Our target was the FAD assembly factor SdhE from Gammaproteobacteria: MHSEPETRNSKLRQLRWRCRRGMLELDILLEGFLQHGYEALDGGQRADFERLLALPDQELLEYLLGTRTSTEGSLAHVIACIRNTSVF

The starting binder was a nanobody, numbered sequentially along its chain: QVQLVESGGGLVRPGGSLRLSCAASGSDSIILQMGWYRQAPGKQRELVARITLSGYIEYADSVKGRFTISRDNAKNAVYLQMNSLKPEDTAVYYCNAIILGNFPREYWGQGTQVTVSS

The predicted pose of the binder on its target:
């Protein structure tokens, strides 16, 4: 009995690697989002999430703590999704 | 329920020093960042210094070399050592914290007055 497609499992493993930044604040927030909020994103929003993961750690942290605001509306939306997802 | 309580403000002459303290209470959640902002009359509130859980520190350019931020994670406290104070440092100083909780949320203290004057 197979519970999930092979491609989705591989993608989630790839994302888990990219979410482990070695910075405690980011690890907490990103891993929590991957577990509790990522699956609710649509395909365009998932692409935007991956764009966020490509940012340097300090820039990404500023977005996720709310001390920096993105002027790109689609990125701002995904940032808000992360900031509004429980890490528990 | 979360409260940030500042202390250490006051009146000091130019060139003097003050140490501000702030303690967070009412939450047992992880504090992701603590910091200090200030607001002078007629001006917008501005960042003075912030320190993250992992130890990253940012200072406003106007205070670099004169102010030092530190935190005590066991006490959920943040400190601002202010040296070589100038009249332009006169402002209400606000403690700020970003606390994980269920969602990262920003909290503010009530502010403490710092006045640098002859």
């Amino acid at each position: 009995m197979h519970s999930e497609p092979e491609t989705r499992n591989s993608k989630l493993r790839q994302l888990r690697w990219r979410c482990r930044r070695g910075m405690l604040e980011l690890d907490i927030l990103l891993e929590g989002f991957l577990q509790h909020g990522y699956e609710a994103l649509d395909g365009g929003q998932r692409a935007d999430f991956e764009r966020l993961l490509a940012l340097p750690d300090q820039e990404l942290l500023e977005y996720l703590l709310g001390t920096r605001t993105s002027t790109e509306g689609s990125l701002a939306h995904v940032i808000a999704c992360i900031r509004n997802t429980s890490v528990f | 329920q979360v409260q940030l309580v500042e202390s250490g403000g006051g009146l000091v002459r130019p060139g003097g020093s003050l140490r501000l303290s702030c303690a967070a209470s009412g939450s047992d959640s992880i504090i992701l960042q603590m910091g200090w902002y200030r607001q002078a009359p007629g001006k917008q509130r501005e960042l003075v210094a912030r320190i993250t859980l992992s130890g990253y520190i940012e200072y406003a350019d106007s205070v670099k070399g004169r102010f030092t931020i530190s935190r005590d994670n066991a006490k959920n406290a943040v400190y601002l050592q202010m040296n070589s104070l100038k009249p332009e440092d006169t402002a209400v100083y606000y403690c700020n914290a970003i606390i994980l909780g269920n969602f990262p949320r920003e909290y503010w203290g009530q502010g403490t007055q710092v006045t640098v004057s002859s």

The site ran across the target's helical residues L24, E25, I28, L29, Q58, E62 and L65, and along its C-terminal stretch from N84 to V87. Structures and outcomes alike were computed, not measured, with each effect reflecting a model's assessment of the interface. Each variant was built on the best design so far, the incumbent, and compared with it.

We begin with Y to N at position 56, in CDR2, where tyrosine rested against target Q58. Binding was predicted to be comparable. Asparagine only grazed Q58, suggesting that the ring had contributed little.

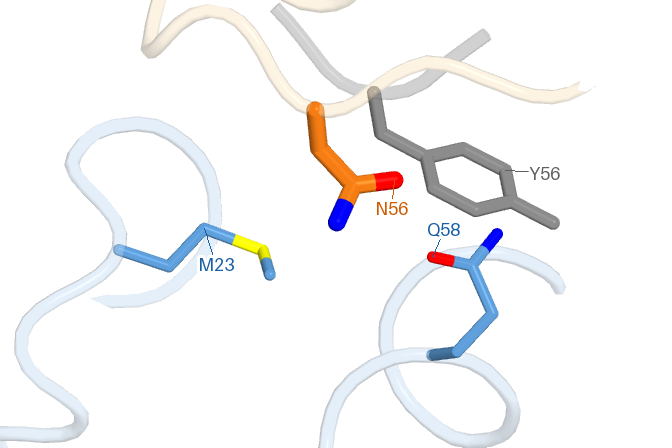
Y to N at position 56 near target M23 and Q58, with the old side chain gray, the new one orange and target residues blue. In every panel, a dashed line is a polar contact in that particular model; a bond that most other predictions lack is treated as absent in the text.

Next came R to H at position 50, where the CDR2 arginine formed a salt bridge with target E62. Modelled engagement was about the same. Histidine lost the bridge and just brushed target T67, so that charge pair was probably dispensable.

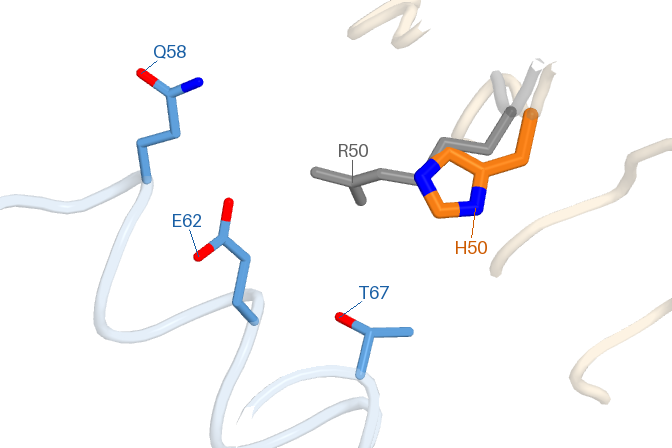
R to H at position 50, with target Q58, E62 and T67.

In CDR3, G to W at position 101 replaced a glycine that skimmed target F88. The variant seemed, in the model, to bind about as strongly as the incumbent. Tryptophan hardly reached F88 either, apparently finding no pocket.

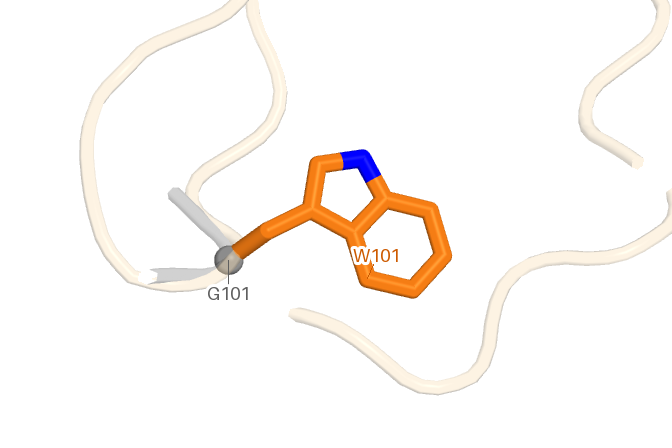
G to W at position 101, with no target residue close enough to draw.

F to G at position 103 removed a CDR3 ring lying against target N84, T85 and S86. This greatly favored predicted binding, and the variant became the incumbent. Glycine made a backbone-to-backbone hydrogen bond with T85, while binder P104 and R105 reached target R83. Losing the ring probably let the two backbones approach.

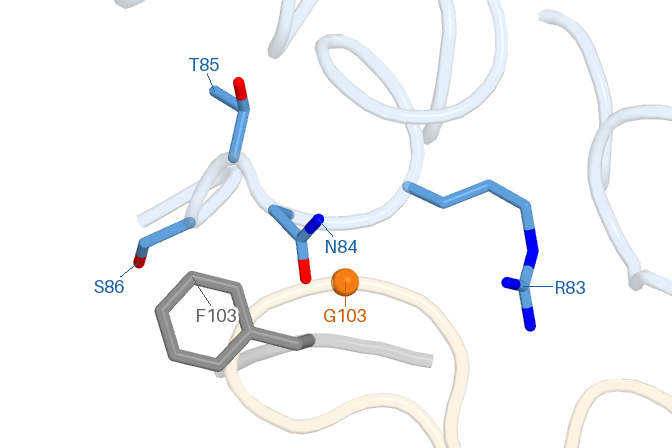
F to G at position 103, with target R83, N84, T85 and S86.

S to K at position 54 changed a CDR2 serine that hydrogen-bonded to target E25 through both side chain and backbone. Binding was expected to be far poorer. Lysine kept the backbone bond and reached the backbone of target G22, but lost the side-chain bond to E25. Opposite charge was apparently no substitute for a well-placed hydroxyl.

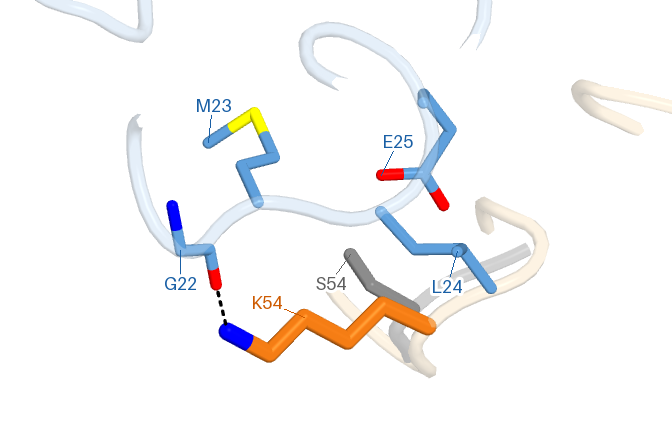
S to K at position 54, with target G22, M23, L24 and E25.

Then came L to F at position 100, where the CDR3 leucine leaned on target V87. Computed engagement fell sharply. Phenylalanine added target I28 and L29, but binder R105 lost its hydrogen bond to the backbone of target R83. The ring may have nudged the loop out of place.

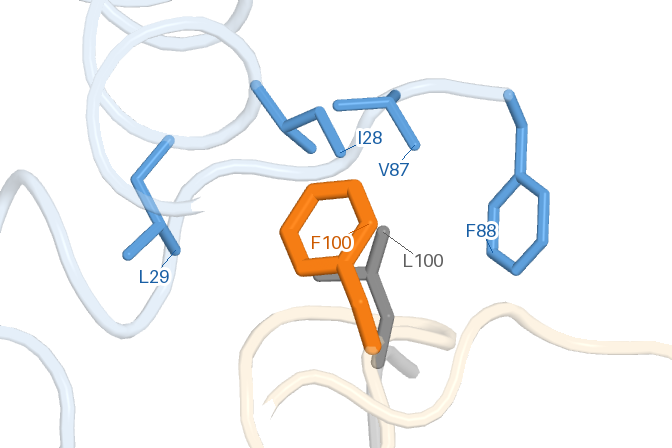
L to F at position 100, with target I28, L29, V87 and F88.

P to V at position 104 altered a CDR3 proline nestled against target L29 and R83. This variant was predicted to bind more strongly and took over as incumbent. Valine packed against target L65 and R83 and hydrogen-bonded to R83, backbone to backbone, plausibly because it has the amide hydrogen that proline lacks. Binder I30 and L100 gained target I28 and L29, respectively, while binder R50 lost its salt bridge.

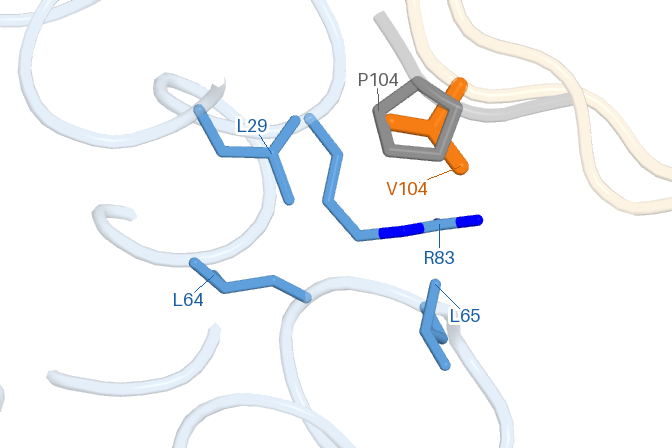
P to V at position 104, with target L29, L64, L65 and R83.

Back in CDR2, L to I at position 53 changed a leucine that touched target L24 and E25, its backbone hydrogen-bonding to E25. The edit disfavored modelled binding. Isoleucine kept the packing but lost the bond, perhaps because branching beside the backbone shifted the loop.

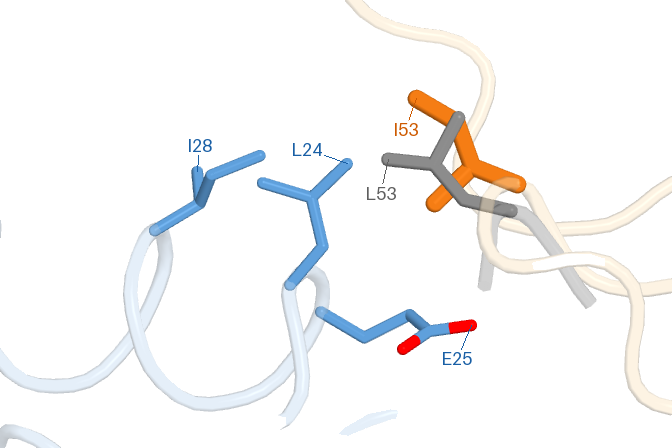
L to I at position 53, with target L24, E25 and I28.

In CDR1, Q to K at position 33 replaced a glutamine that now only grazed target L65. Binding was predicted to be much poorer. Lysine grazed L65 too, so the contacts did not explain the drop.

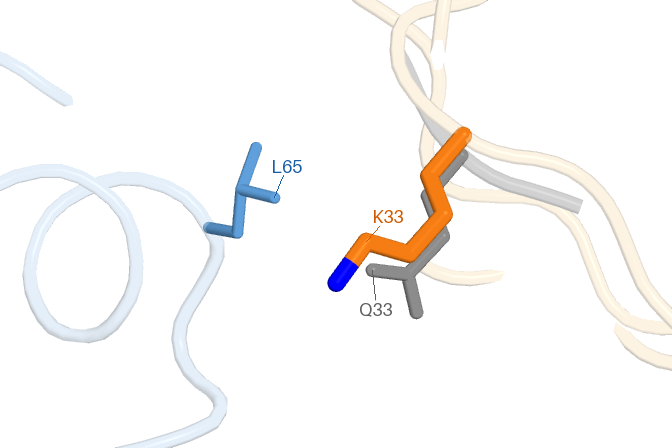
Q to K at position 33, with target L65.

T to S at position 52 trimmed a CDR2 threonine hydrogen-bonded to target E25. Computed engagement was reduced. Serine kept the bond, so the missing methyl may have helped hold the hydroxyl or the loop steady.

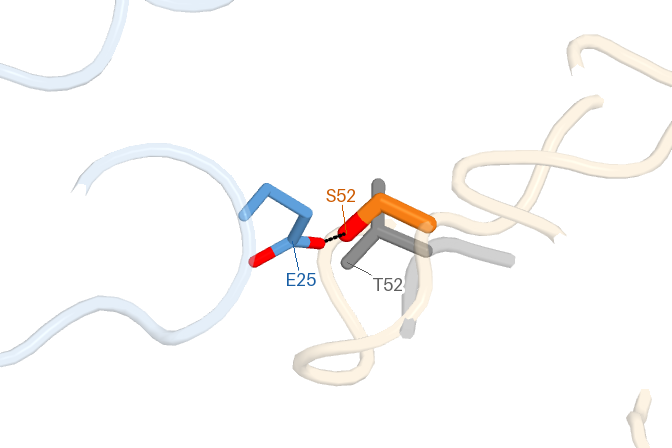
T to S at position 52, with target E25.

V to E at position 104 exchanged the valine that sat against target L65 and R83. In the model, this variant bound far less strongly. Glutamate kept the backbone bond, touched target L29 and added a salt bridge with R83, but left L65. The bridge probably could not repay placing a charge among leucines.

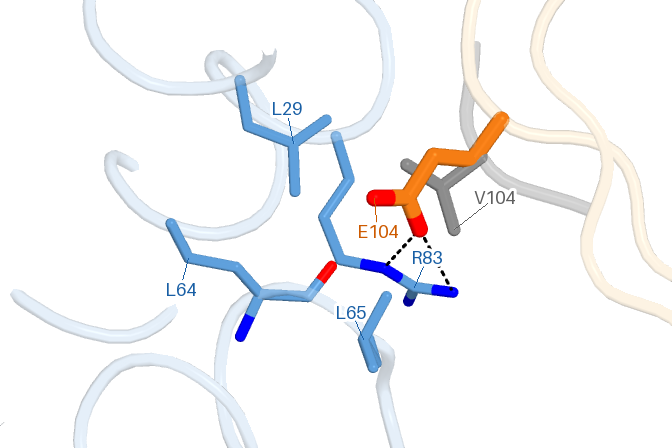
V to E at position 104, with target L29, L64, L65 and R83.

G to L at position 103 changed a glycine that by now only skimmed target R83 through S86. The edit worked against predicted binding. Leucine lay against target N84 and, like the original phenylalanine, probably took up room the backbones needed.

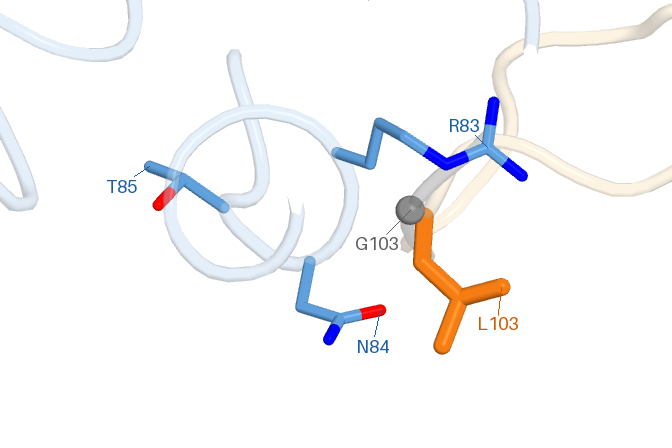
G to L at position 103, with target R83, N84 and T85.

I to Y at position 98 replaced a CDR3 isoleucine resting on target L65. Binding was expected to be poorer. Tyrosine kept L65 and reached target T67, but binder V104 stopped packing against target R83, suggesting that the ring disturbed its neighbor.

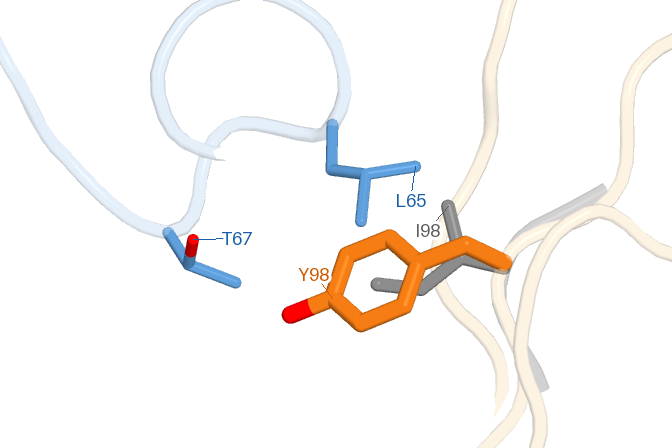
I to Y at position 98, with target L65 and T67.

S to D at position 29 altered a CDR1 serine with no lasting target contact. Modelled engagement was comparable. Aspartate merely brushed target F88, as might be expected at the rim of the interface.

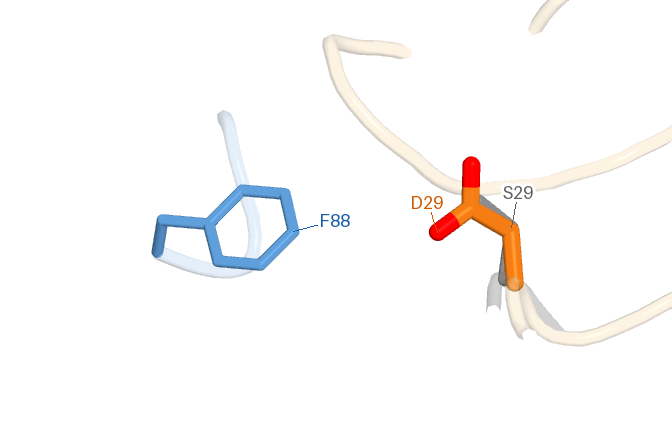
S to D at position 29, with target F88.

V to H at position 104 returned to the valine that packed against target L65 and R83 and bonded to the R83 backbone. The variant was predicted to bind much more weakly. The pose shifted, and histidine held no stable contact. Its polar ring probably fitted poorly where compact valine had sat.

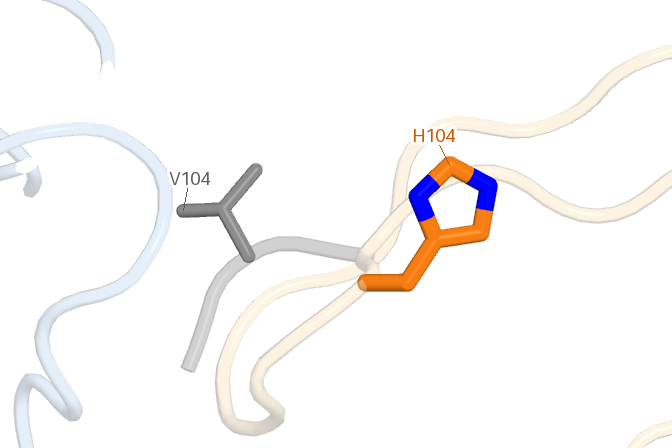
V to H at position 104, with the old binder laid onto the new pose and no target residue close enough to draw.

L to V at position 32 shortened a CDR1 leucine spanning target E25, L29 and L65. This disfavored computed binding. Valine kept E25 and L65 but lost L29, apparently too short to bridge all three.

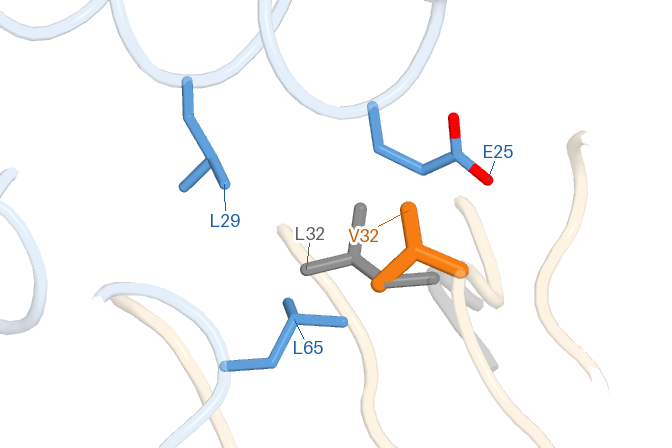
L to V at position 32, with target E25, L29 and L65.

D to F at position 28 changed a CDR1 aspartate that stood clear of the target. Binding was expected to be comparable. Phenylalanine also stood clear, which probably explains the indifference, although binder G101 gained a backbone hydrogen bond with target V87.

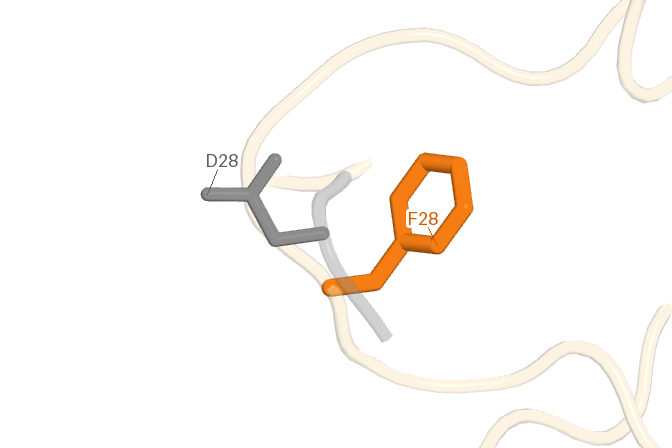
D to F at position 28, with no target residue close enough to draw.

The best design therefore carried two edits, F to G at position 103 and P to V at position 104. It was predicted to bind far better than the start, with moderate confidence in the modelled interface.

Its sequence was: QVQLVESGGGLVRPGGSLRLSCAASGSDSIILQMGWYRQAPGKQRELVARITLSGYIEYADSVKGRFTISRDNAKNAVYLQMNSLKPEDTAVYYCNAIILGNGVREYWGQGTQVTVSS

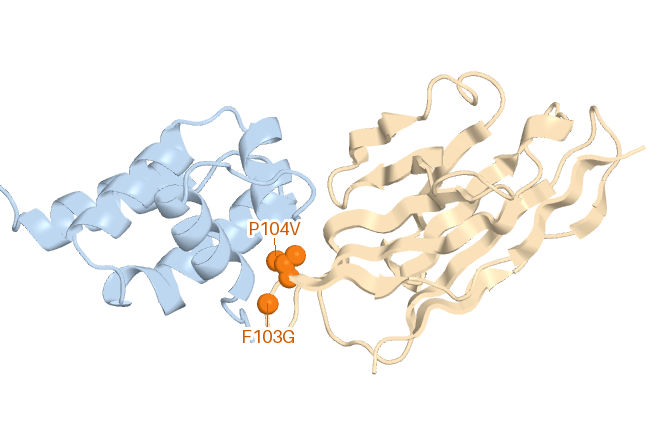
The final complex, with the target pale blue, the binder pale orange and the side chains that differ from the start as orange spheres.

So what did this target want? The predictions favored a polar grip on target E25, supplied by the hydroxyls of binder T52 and S54 and the backbones of binder L53 and S54. Even conservative edits at 52 and 53 were costly.

Beside that grip, they favored aliphatic side chains of the right reach: binder L32 across target E25, L29 and L65, binder I98 on target L65, and binder L100 on target L29 and V87. Along the target's C-terminal stretch, they favored glycine at binder position 103, followed by a compact, nonpolar valine able to bond to the backbone of target R83.

They argued against aromatic rings at binder positions 98 and 100, bulk at 103, a shorter side chain at 32, lysine at 33 or 54, and glutamate or histidine at 104. Binder positions 28, 29, 50, 56 and 101 each tolerated the one edit tried. Overall, the predictions favored close fit and backbone hydrogen bonds over added bulk or salt bridges.